Student: What stands out at this site on the target, a ribonuclease HI family protein?

Tutor: A phenylalanine on a helix, flanked by glutamates, beside a sheet bearing several tyrosines. Every structure here is computed, as is every gain, loss or tie in binding.

Student: The target sequence is: MRKCELYIDGSSRGNPGEAGCGFVIYSEGKKLLEKSIYLGVKTNNEAEYFGLIEALKAAREVGCEEIMVYSDSELLVNQINGVYKVRALNLKPLRDEALSLLKFFKKWQITHINREQNFETDFLAKKVSKEGKDGKE

The starting nanobody, numbered sequentially rather than by an antibody scheme, is: QVQLVETGGGLVQPGGSLRLSCTASGFTFTPPRRTWYRQAPGKQRELVAVILADGDSANYTDSVRGRFTISRDNTKNMVYLQMNSLKPEDTAVYYCNVAGGDSWGQGTQVTVSS

Co-folded model of the target and the binder:
């Protein structure tokens, strides 16, 4: 049974603004893959959800059966766990898609972590949102 | 079941140094991220530092950046926090943990006398 840890993040330069998401998948202490995805113009919360959705798709492709998802978005974590209702029309379909993807795993959990702990995925998400414009460095 | 033991705390003068150690057991695999937190009297526990599985990538809260260094030895399941240029505001109980961990050790007291 392959157990995986997924770190996800989304970033928008404005809310809405140029956005990206990123994720990293670990299994048995080793990084299996990481990815950055440019999203176009999105809100911060949309970018976070796309980070989750793309991470779940990738986790399924690499054969993860049990997953632990880490996010620095308290809103996303609480919405996925059913603690918060989703009233935003733009987030409801994203939440529904994420829940549908989660059903493919034998076990899943999602928990909140500090943004400072999530710096690896924060970098991945910000990299692609900045590369959509003439950037620094 | 994860067990975390922090050591190395003590009483130091401002400008002094301490090195904290964290032993951890009960993992079924090497945790990809190891952390230090601290809790001062009357305050919430706050993240101090995090280090990734490669042992080279680390991040710090702004108040300790440049003064504290986190490191890890994966072969011994050890995590360290080198604390230099200590200030009275660094006085706290220091705890180690992993990403998303909800079990805590007893911590180790660091007291910087003013």
């Amino acid at each position: 049974m392959r157990k995986c840890e997924l770190y996800i993040d989304g970033s928008s330069r404005g809310n809405p603004g140029e956005a990206g998401c990123g994720f990293v998948i670990y299994s048995e202490g080793k990084k299996l893959l990481e990815k950055s995805i440019y999203l176009g113009v999105k809100t911060n919360n949309e970018a976070e959800y796309f980070g989750l959705i793309e991470a779940l798709k990738a986790a399924r492709e690499v054969g993860c059966e049990e997953i632990m998802v880490y996010s620095d978005s308290e809103l996303l974590v609480n919405q996925i766990n059913g603690v918060y209702k989703v009233r935003a029309l733009n987030l409801k379909p994203l939440r529904d898609e994420a829940l549908s993807l989660l059903k493919f795993f034998k076990k899943w959990q999602i928990t909140h972590i500090n943004r400072e702990q999530n710096f690896e995925t924060d970098f991945l998400a910000k990299k692609v949102s900045k590369e959509g414009k003439d950037g620094k460095e | 079941q994860v067990q975390l033991v922090e050591t190395g705390g003590g009483l130091v003068q401002p400008g002094g140094s301490l090195r904290l150690s964290c032993t951890a057991s009960g993992f079924t695999f090497t945790p990809p991220r190891r952390t230090w937190y601290r809790q001062a009297p009357g305050k919430q526990r706050e993240l101090v530092a995090v280090i990734l599985a490669d042992g080279d990538s680390a991040n710090y809260t702004d108040s300790v950046r440049g003064r504290f260094t986190i490191s890890r030895d994966n072969t011994k399941n050890m995590v360290y926090l080198q604390m230099n240029s200590l200030k009275p505001e660094d006085t706290a109980v220091y705890y180690c943990n992993v990403a998303g961990g909800d079990s805590w050790g007893q911590g180790t007291q660091v007291t910087v006398s003013s």

Say whether the binder mutation Pro32→Gly, in CDR1, hurts or helps binding.

Tutor: It is predicted to help, and becomes the working design. Proline rests against target Glu5 and Tyr26, whereas glycine makes a backbone hydrogen bond to Glu5. Flexibility and a free backbone NH may let the loop meet that strand.

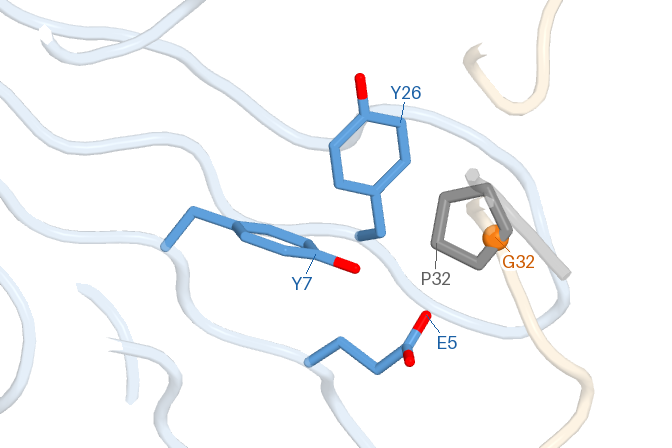
Pro32→Gly near target Glu5, Tyr7 and Tyr26, with old side chains gray, new ones orange and target residues blue. The close-ups each come from a single predicted structure, whose polar contacts are dashed; the discussion ignores those that don't recur across predictions.

Student: Should I expect Phe29→Tyr, Ser57→Trp and Ala99→His, one in each CDR, to change binding?

Tutor: Yes, much for the worse in the prediction. Phe29 had lain against target Lys3 and Met68, Ser57 grazed Phe119, and Ala99 touched Tyr7 and Tyr70. No reliable complex emerges, so no single mutation can be blamed.

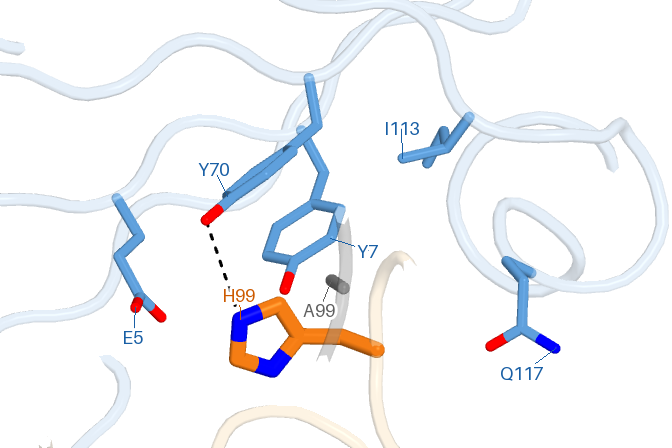
Ala99→His near target Tyr7, Tyr70 and Gln117.

Student: Estimate whether Ala53→Pro in CDR2 improves, impairs or maintains binding.

Tutor: It likely maintains it. Both residues touch target Tyr26 and Gly29, and alanine stays.

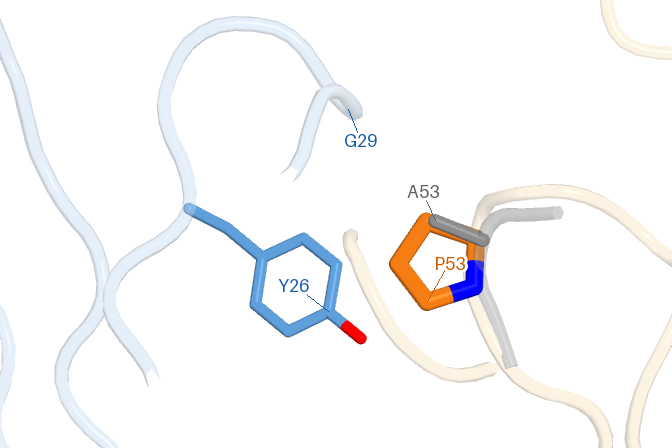
Ala53→Pro beside target Tyr26 and Gly29.

Student: Do Arg33→Val and Ser57→Arg hurt or help?

Tutor: They are predicted to help, and both are kept. Arg33's salt bridge to target Glu120 passes to Arg57, which also lies against Phe119. Val33 retains contact with target Tyr7 and adds a backbone hydrogen bond to it. Valine suits strand-like backbones, but this trial cannot divide the credit.

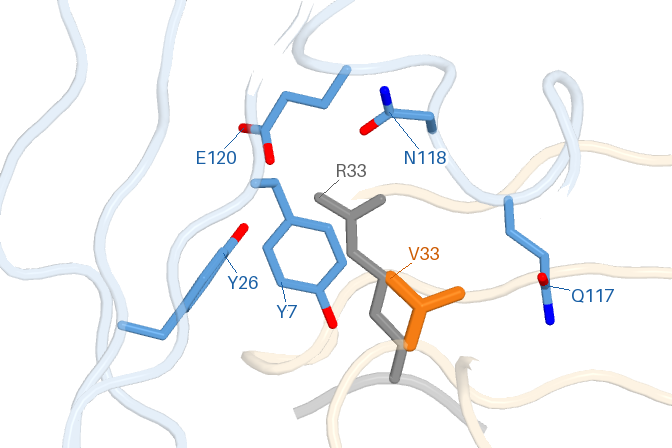
Arg33→Val near target Tyr7, Gln117 and Glu120.

Student: Should I expect Ala53→Pro to change binding in this working design?

Tutor: Yes, for the better as modelled, so it is carried forward. Alanine here touches only target Tyr26, while proline also reaches Tyr7. The preceding mutations may have positioned its ring to meet both tyrosines.

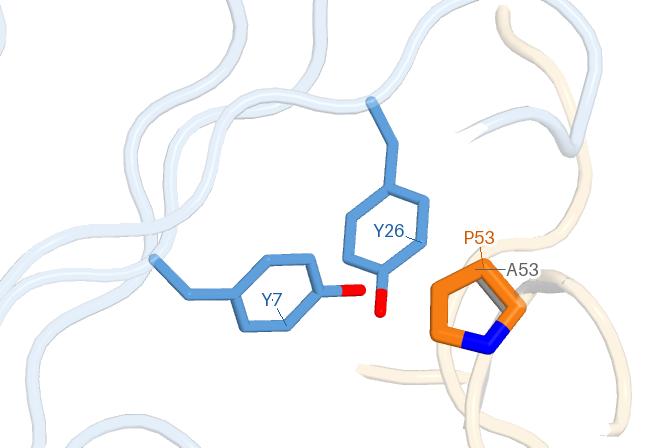
Ala53→Pro beside target Tyr7 and Tyr26.

Student: What is your estimate for Val50→Ile in CDR2?

Tutor: It likely impairs binding, so valine stays. Isoleucine keeps the contact with target Phe119 and adds Glu116. Perhaps the extra carbon crowds the helix, though the contacts alone don't explain the loss.

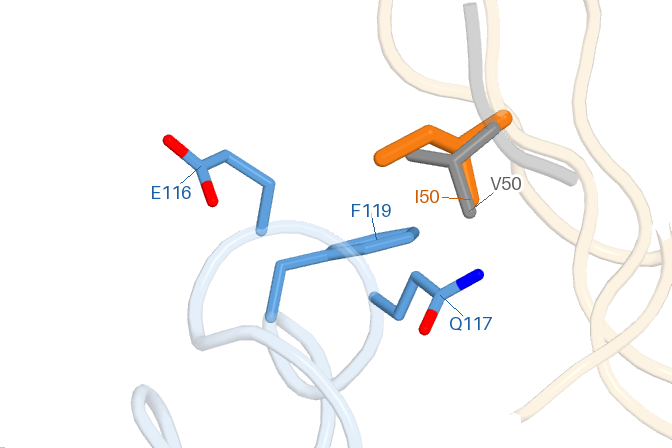
Val50→Ile near target Glu116, Gln117 and Phe119.

Student: Say whether Thr28→Ile, Leu52→Thr and Asn59→Tyr hurt or help.

Tutor: Together they are predicted to help, and join the working design. Position 28 loses its backbone hydrogen bond to target Lys3, while Thr52 keeps leucine's contacts with Phe119 and Glu120. Tyr59 touches target Glu116 as well as Phe119. Its broad ring may cover the helix better, but its contribution is not isolated.

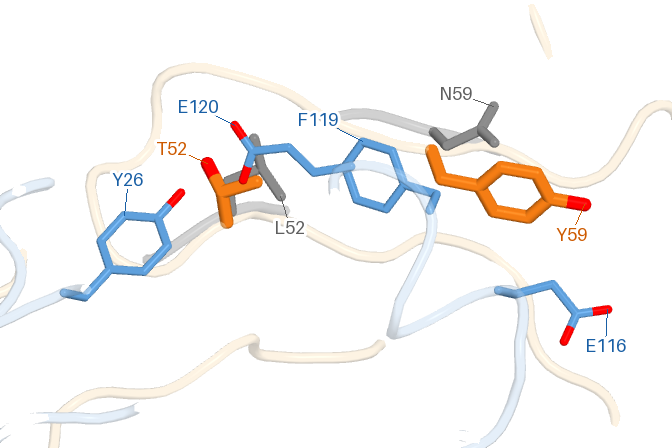
Leu52→Thr and Asn59→Tyr near target Glu116, Phe119 and Glu120.

Student: Would Asp54→Pro in CDR2 leave binding intact?

Tutor: Intact, by the prediction. Proline keeps target Tyr26 and adds Gly29, while binder Pro31 loses target Glu28 and Gly29. The changes may cancel, and aspartate stays.

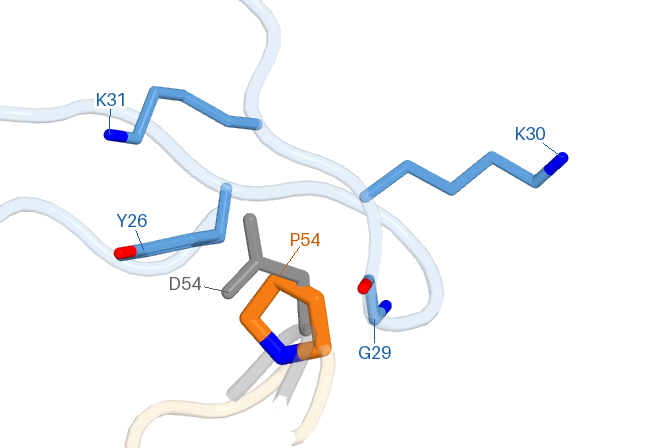
Asp54→Pro near target Tyr26 and Gly29.

Student: Estimate the effect of Thr35→Leu in CDR1.

Tutor: It likely impairs binding. Threonine hydrogen-bonds to target Gln117, whereas leucine only leans against it. Binder Gly100 gains a backbone bond to that glutamine, apparently too little to replace the hydroxyl, so threonine stays.

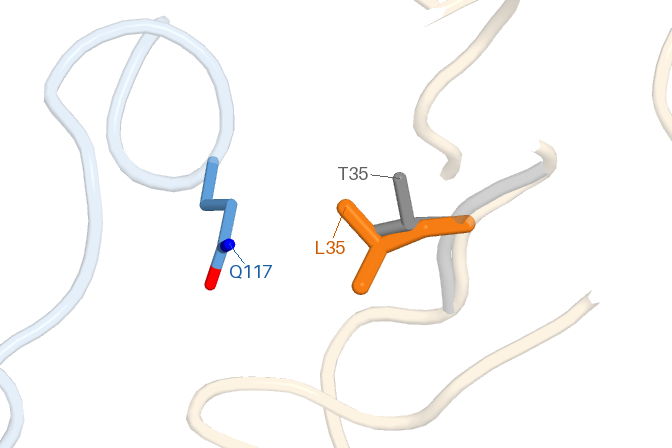
Thr35→Leu beside target Gln117.

Student: Do Phe29→Asp and Arg57→Lys hurt or help?

Tutor: Neither, as computed, and they are not kept. Phenylalanine's contacts with target Lys3, Glu66, Ile67 and Met68 give way to a salt bridge with Lys3. Lysine, like arginine, touches target Phe119 and pairs with Glu120, near the like-charged Lys31.

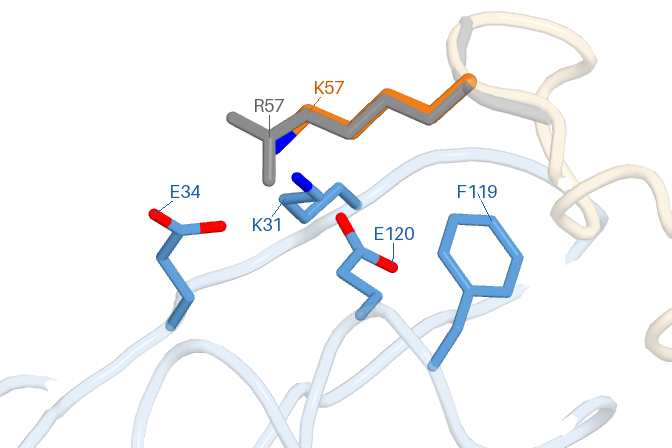
Arg57→Lys near target Lys31, Phe119 and Glu120.

Student: Should I expect Asp54→Trp to change binding?

Tutor: Yes, it is predicted to be far worse, and is dropped. Tryptophan keeps target Tyr26, adds Lys30 and makes a backbone hydrogen bond with Gly29. But binder Asp56 now pairs with target Lys31 and sits near the like-charged Glu120, suggesting that the bulk displaces CDR2.

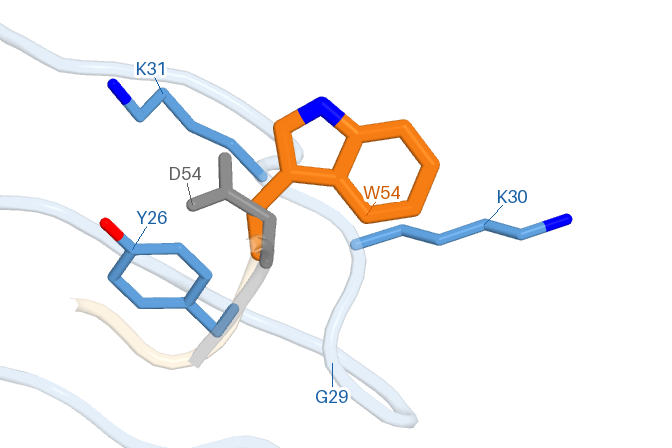
Asp54→Trp near target Tyr26, Gly29 and Lys30.

Student: Does Pro31→Val in CDR1 improve, impair or maintain binding?

Tutor: It likely maintains it, so proline stays. Both touch target Glu28 and Gly29. Valine adds a backbone hydrogen bond to target Glu5, while binder Phe29 loses target Lys3.

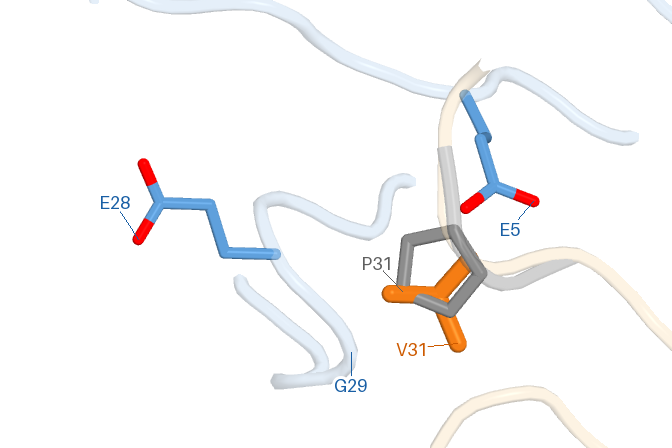
Pro31→Val near target Glu5, Glu28 and Gly29.

Student: Say whether Asp54→Glu, Tyr59→Asp and Ala99→Pro hurt or help.

Tutor: They are predicted to hurt badly, and are dropped. Glu54 reaches target Lys30 and Lys31, Asp59 loses Glu116, and Pro99 still touches Tyr70. Binder Gly32 and Thr35 lose their hydrogen bonds to target Glu5 and Gln117. Aspartate may suit the acidic helix poorly, but any of the three could be responsible.

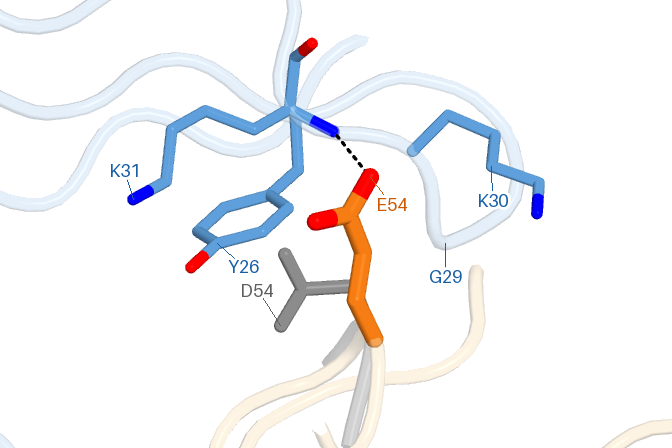
Asp54→Glu near target Tyr26, Lys30 and Lys31.

Student: Should Arg57→Asn leave binding intact?

Tutor: It should, as modelled. Asparagine still touches target Phe119 and replaces the Glu120 salt bridge with a hydrogen bond. Escaping repulsion from target Lys31 may offset the lost attraction. Arginine stays.

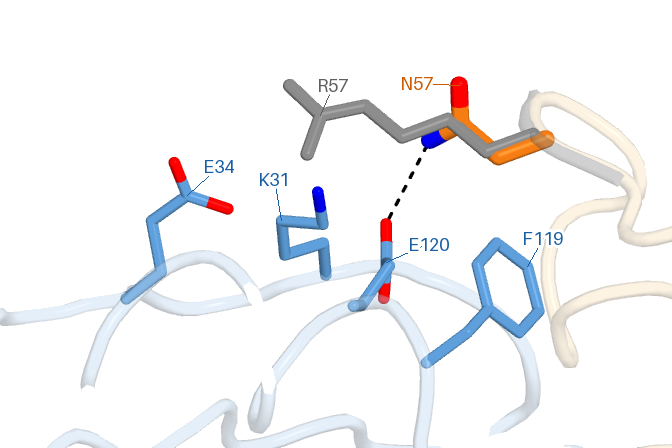
Arg57→Asn near target Lys31, Phe119 and Glu120.

Student: Estimate the effect of Phe29→Val.

Tutor: It likely maintains binding, and is not kept. Valine only brushes target Lys3 and Glu66 and misses Ile67 and Met68, so the ring's contacts seem dispensable.

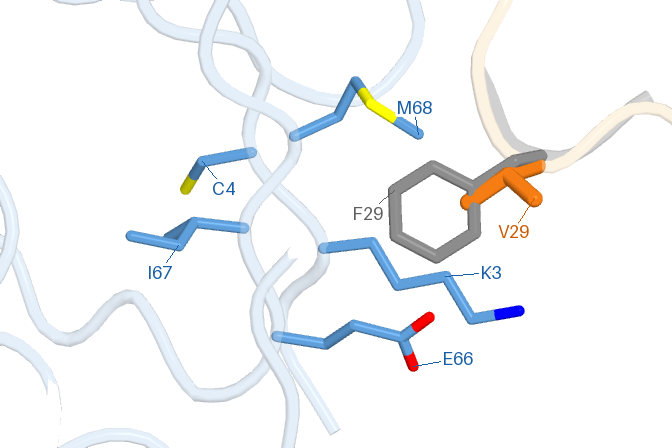
Phe29→Val near target Lys3, Glu66 and Met68.

Student: Does Pro53→Trp hurt or help?

Tutor: It is predicted to hurt severely, so proline stays. Proline nestles among target Glu5, Tyr7 and Tyr26. With tryptophan no dependable arrangement emerges, possibly because the space is too small.

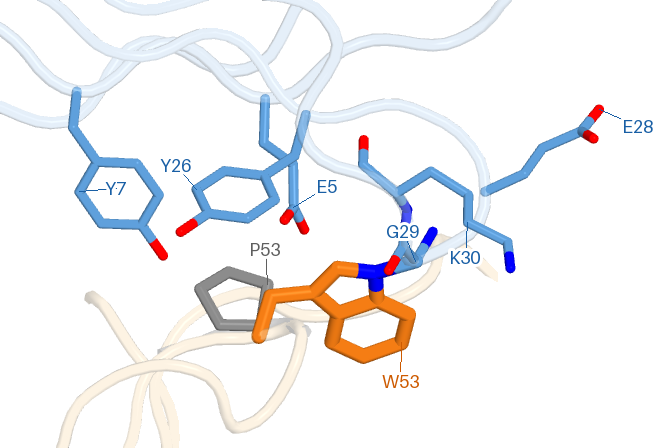
Pro53→Trp near target Glu5, Tyr7 and Tyr26.

Student: Should I expect Asp54→Tyr to change binding?

Tutor: Yes, greatly for the worse in the prediction, so it is dropped. Tyrosine adds target Gly29 and Lys30 to Tyr26, but binder Pro31 loses its contacts. Binder Asp56 again approaches target Lys31 and Glu120, suggesting that large rings disturb this loop.

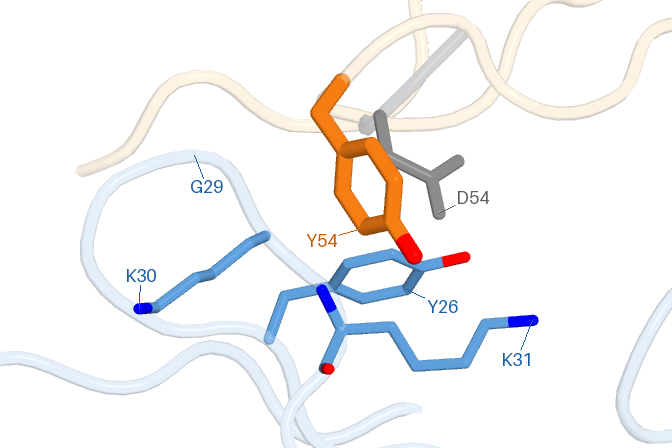
Asp54→Tyr near target Tyr26, Gly29 and Lys30.

Student: What is your estimate for Asp54→Gln?

Tutor: It likely maintains binding. Glutamine exchanges contact with target Tyr26 for hydrogen bonds to the backbone of Gly29 and Lys31. A negative charge seems unnecessary here, though aspartate stays.

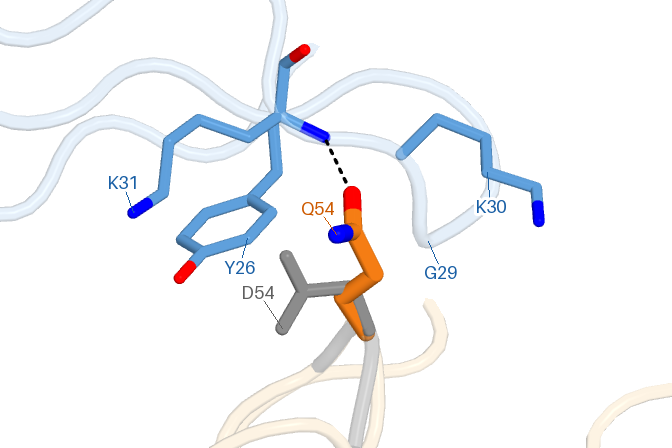
Asp54→Gln near target Tyr26, Gly29 and Lys31.

Student: Which design is best overall?

Tutor: The working design carrying Thr28→Ile, Pro32→Gly, Arg33→Val, Leu52→Thr, Ala53→Pro, Ser57→Arg and Asn59→Tyr. Its interface is confidently modelled, and it is predicted to bind far better than the start: QVQLVETGGGLVQPGGSLRLSCTASGFIFTPGVRTWYRQAPGKQRELVAVITPDGDRAYYTDSVRGRFTISRDNTKNMVYLQMNSLKPEDTAVYYCNVAGGDSWGQGTQVTVSS

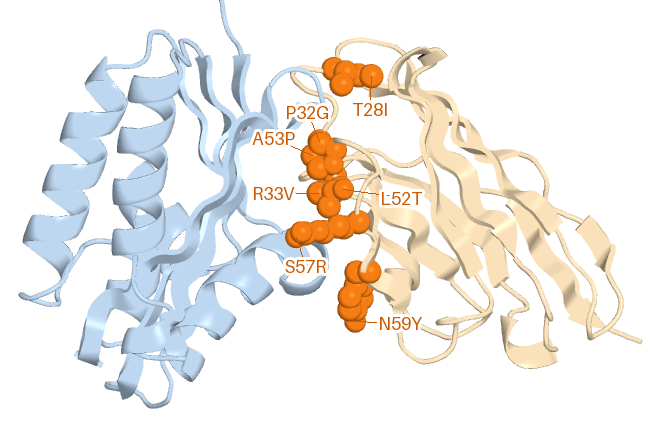
The final complex, with the target pale blue, the binder pale orange and side chains that differ from the start as orange spheres.

Student: What does this target want from a binder?

Tutor: Along the target's sheet, the predictions favor backbone hydrogen bonds from binder Gly32 and Val33 to Glu5 and Tyr7, and a compact proline at 53 against Tyr7 and Tyr26. On the target's helix, they favor a hydroxyl at binder position 35 for Gln117, and Val50, Thr52 and Tyr59 around Phe119, though the last two are supported only as part of a group. Position 57 suits a polar or positive partner for target Glu120, while binder positions 29 and 31 tolerate some change. The predictions argue against leucine at 35, isoleucine at 50, tryptophan at 53 and large aromatic rings at 54, even where these add contacts.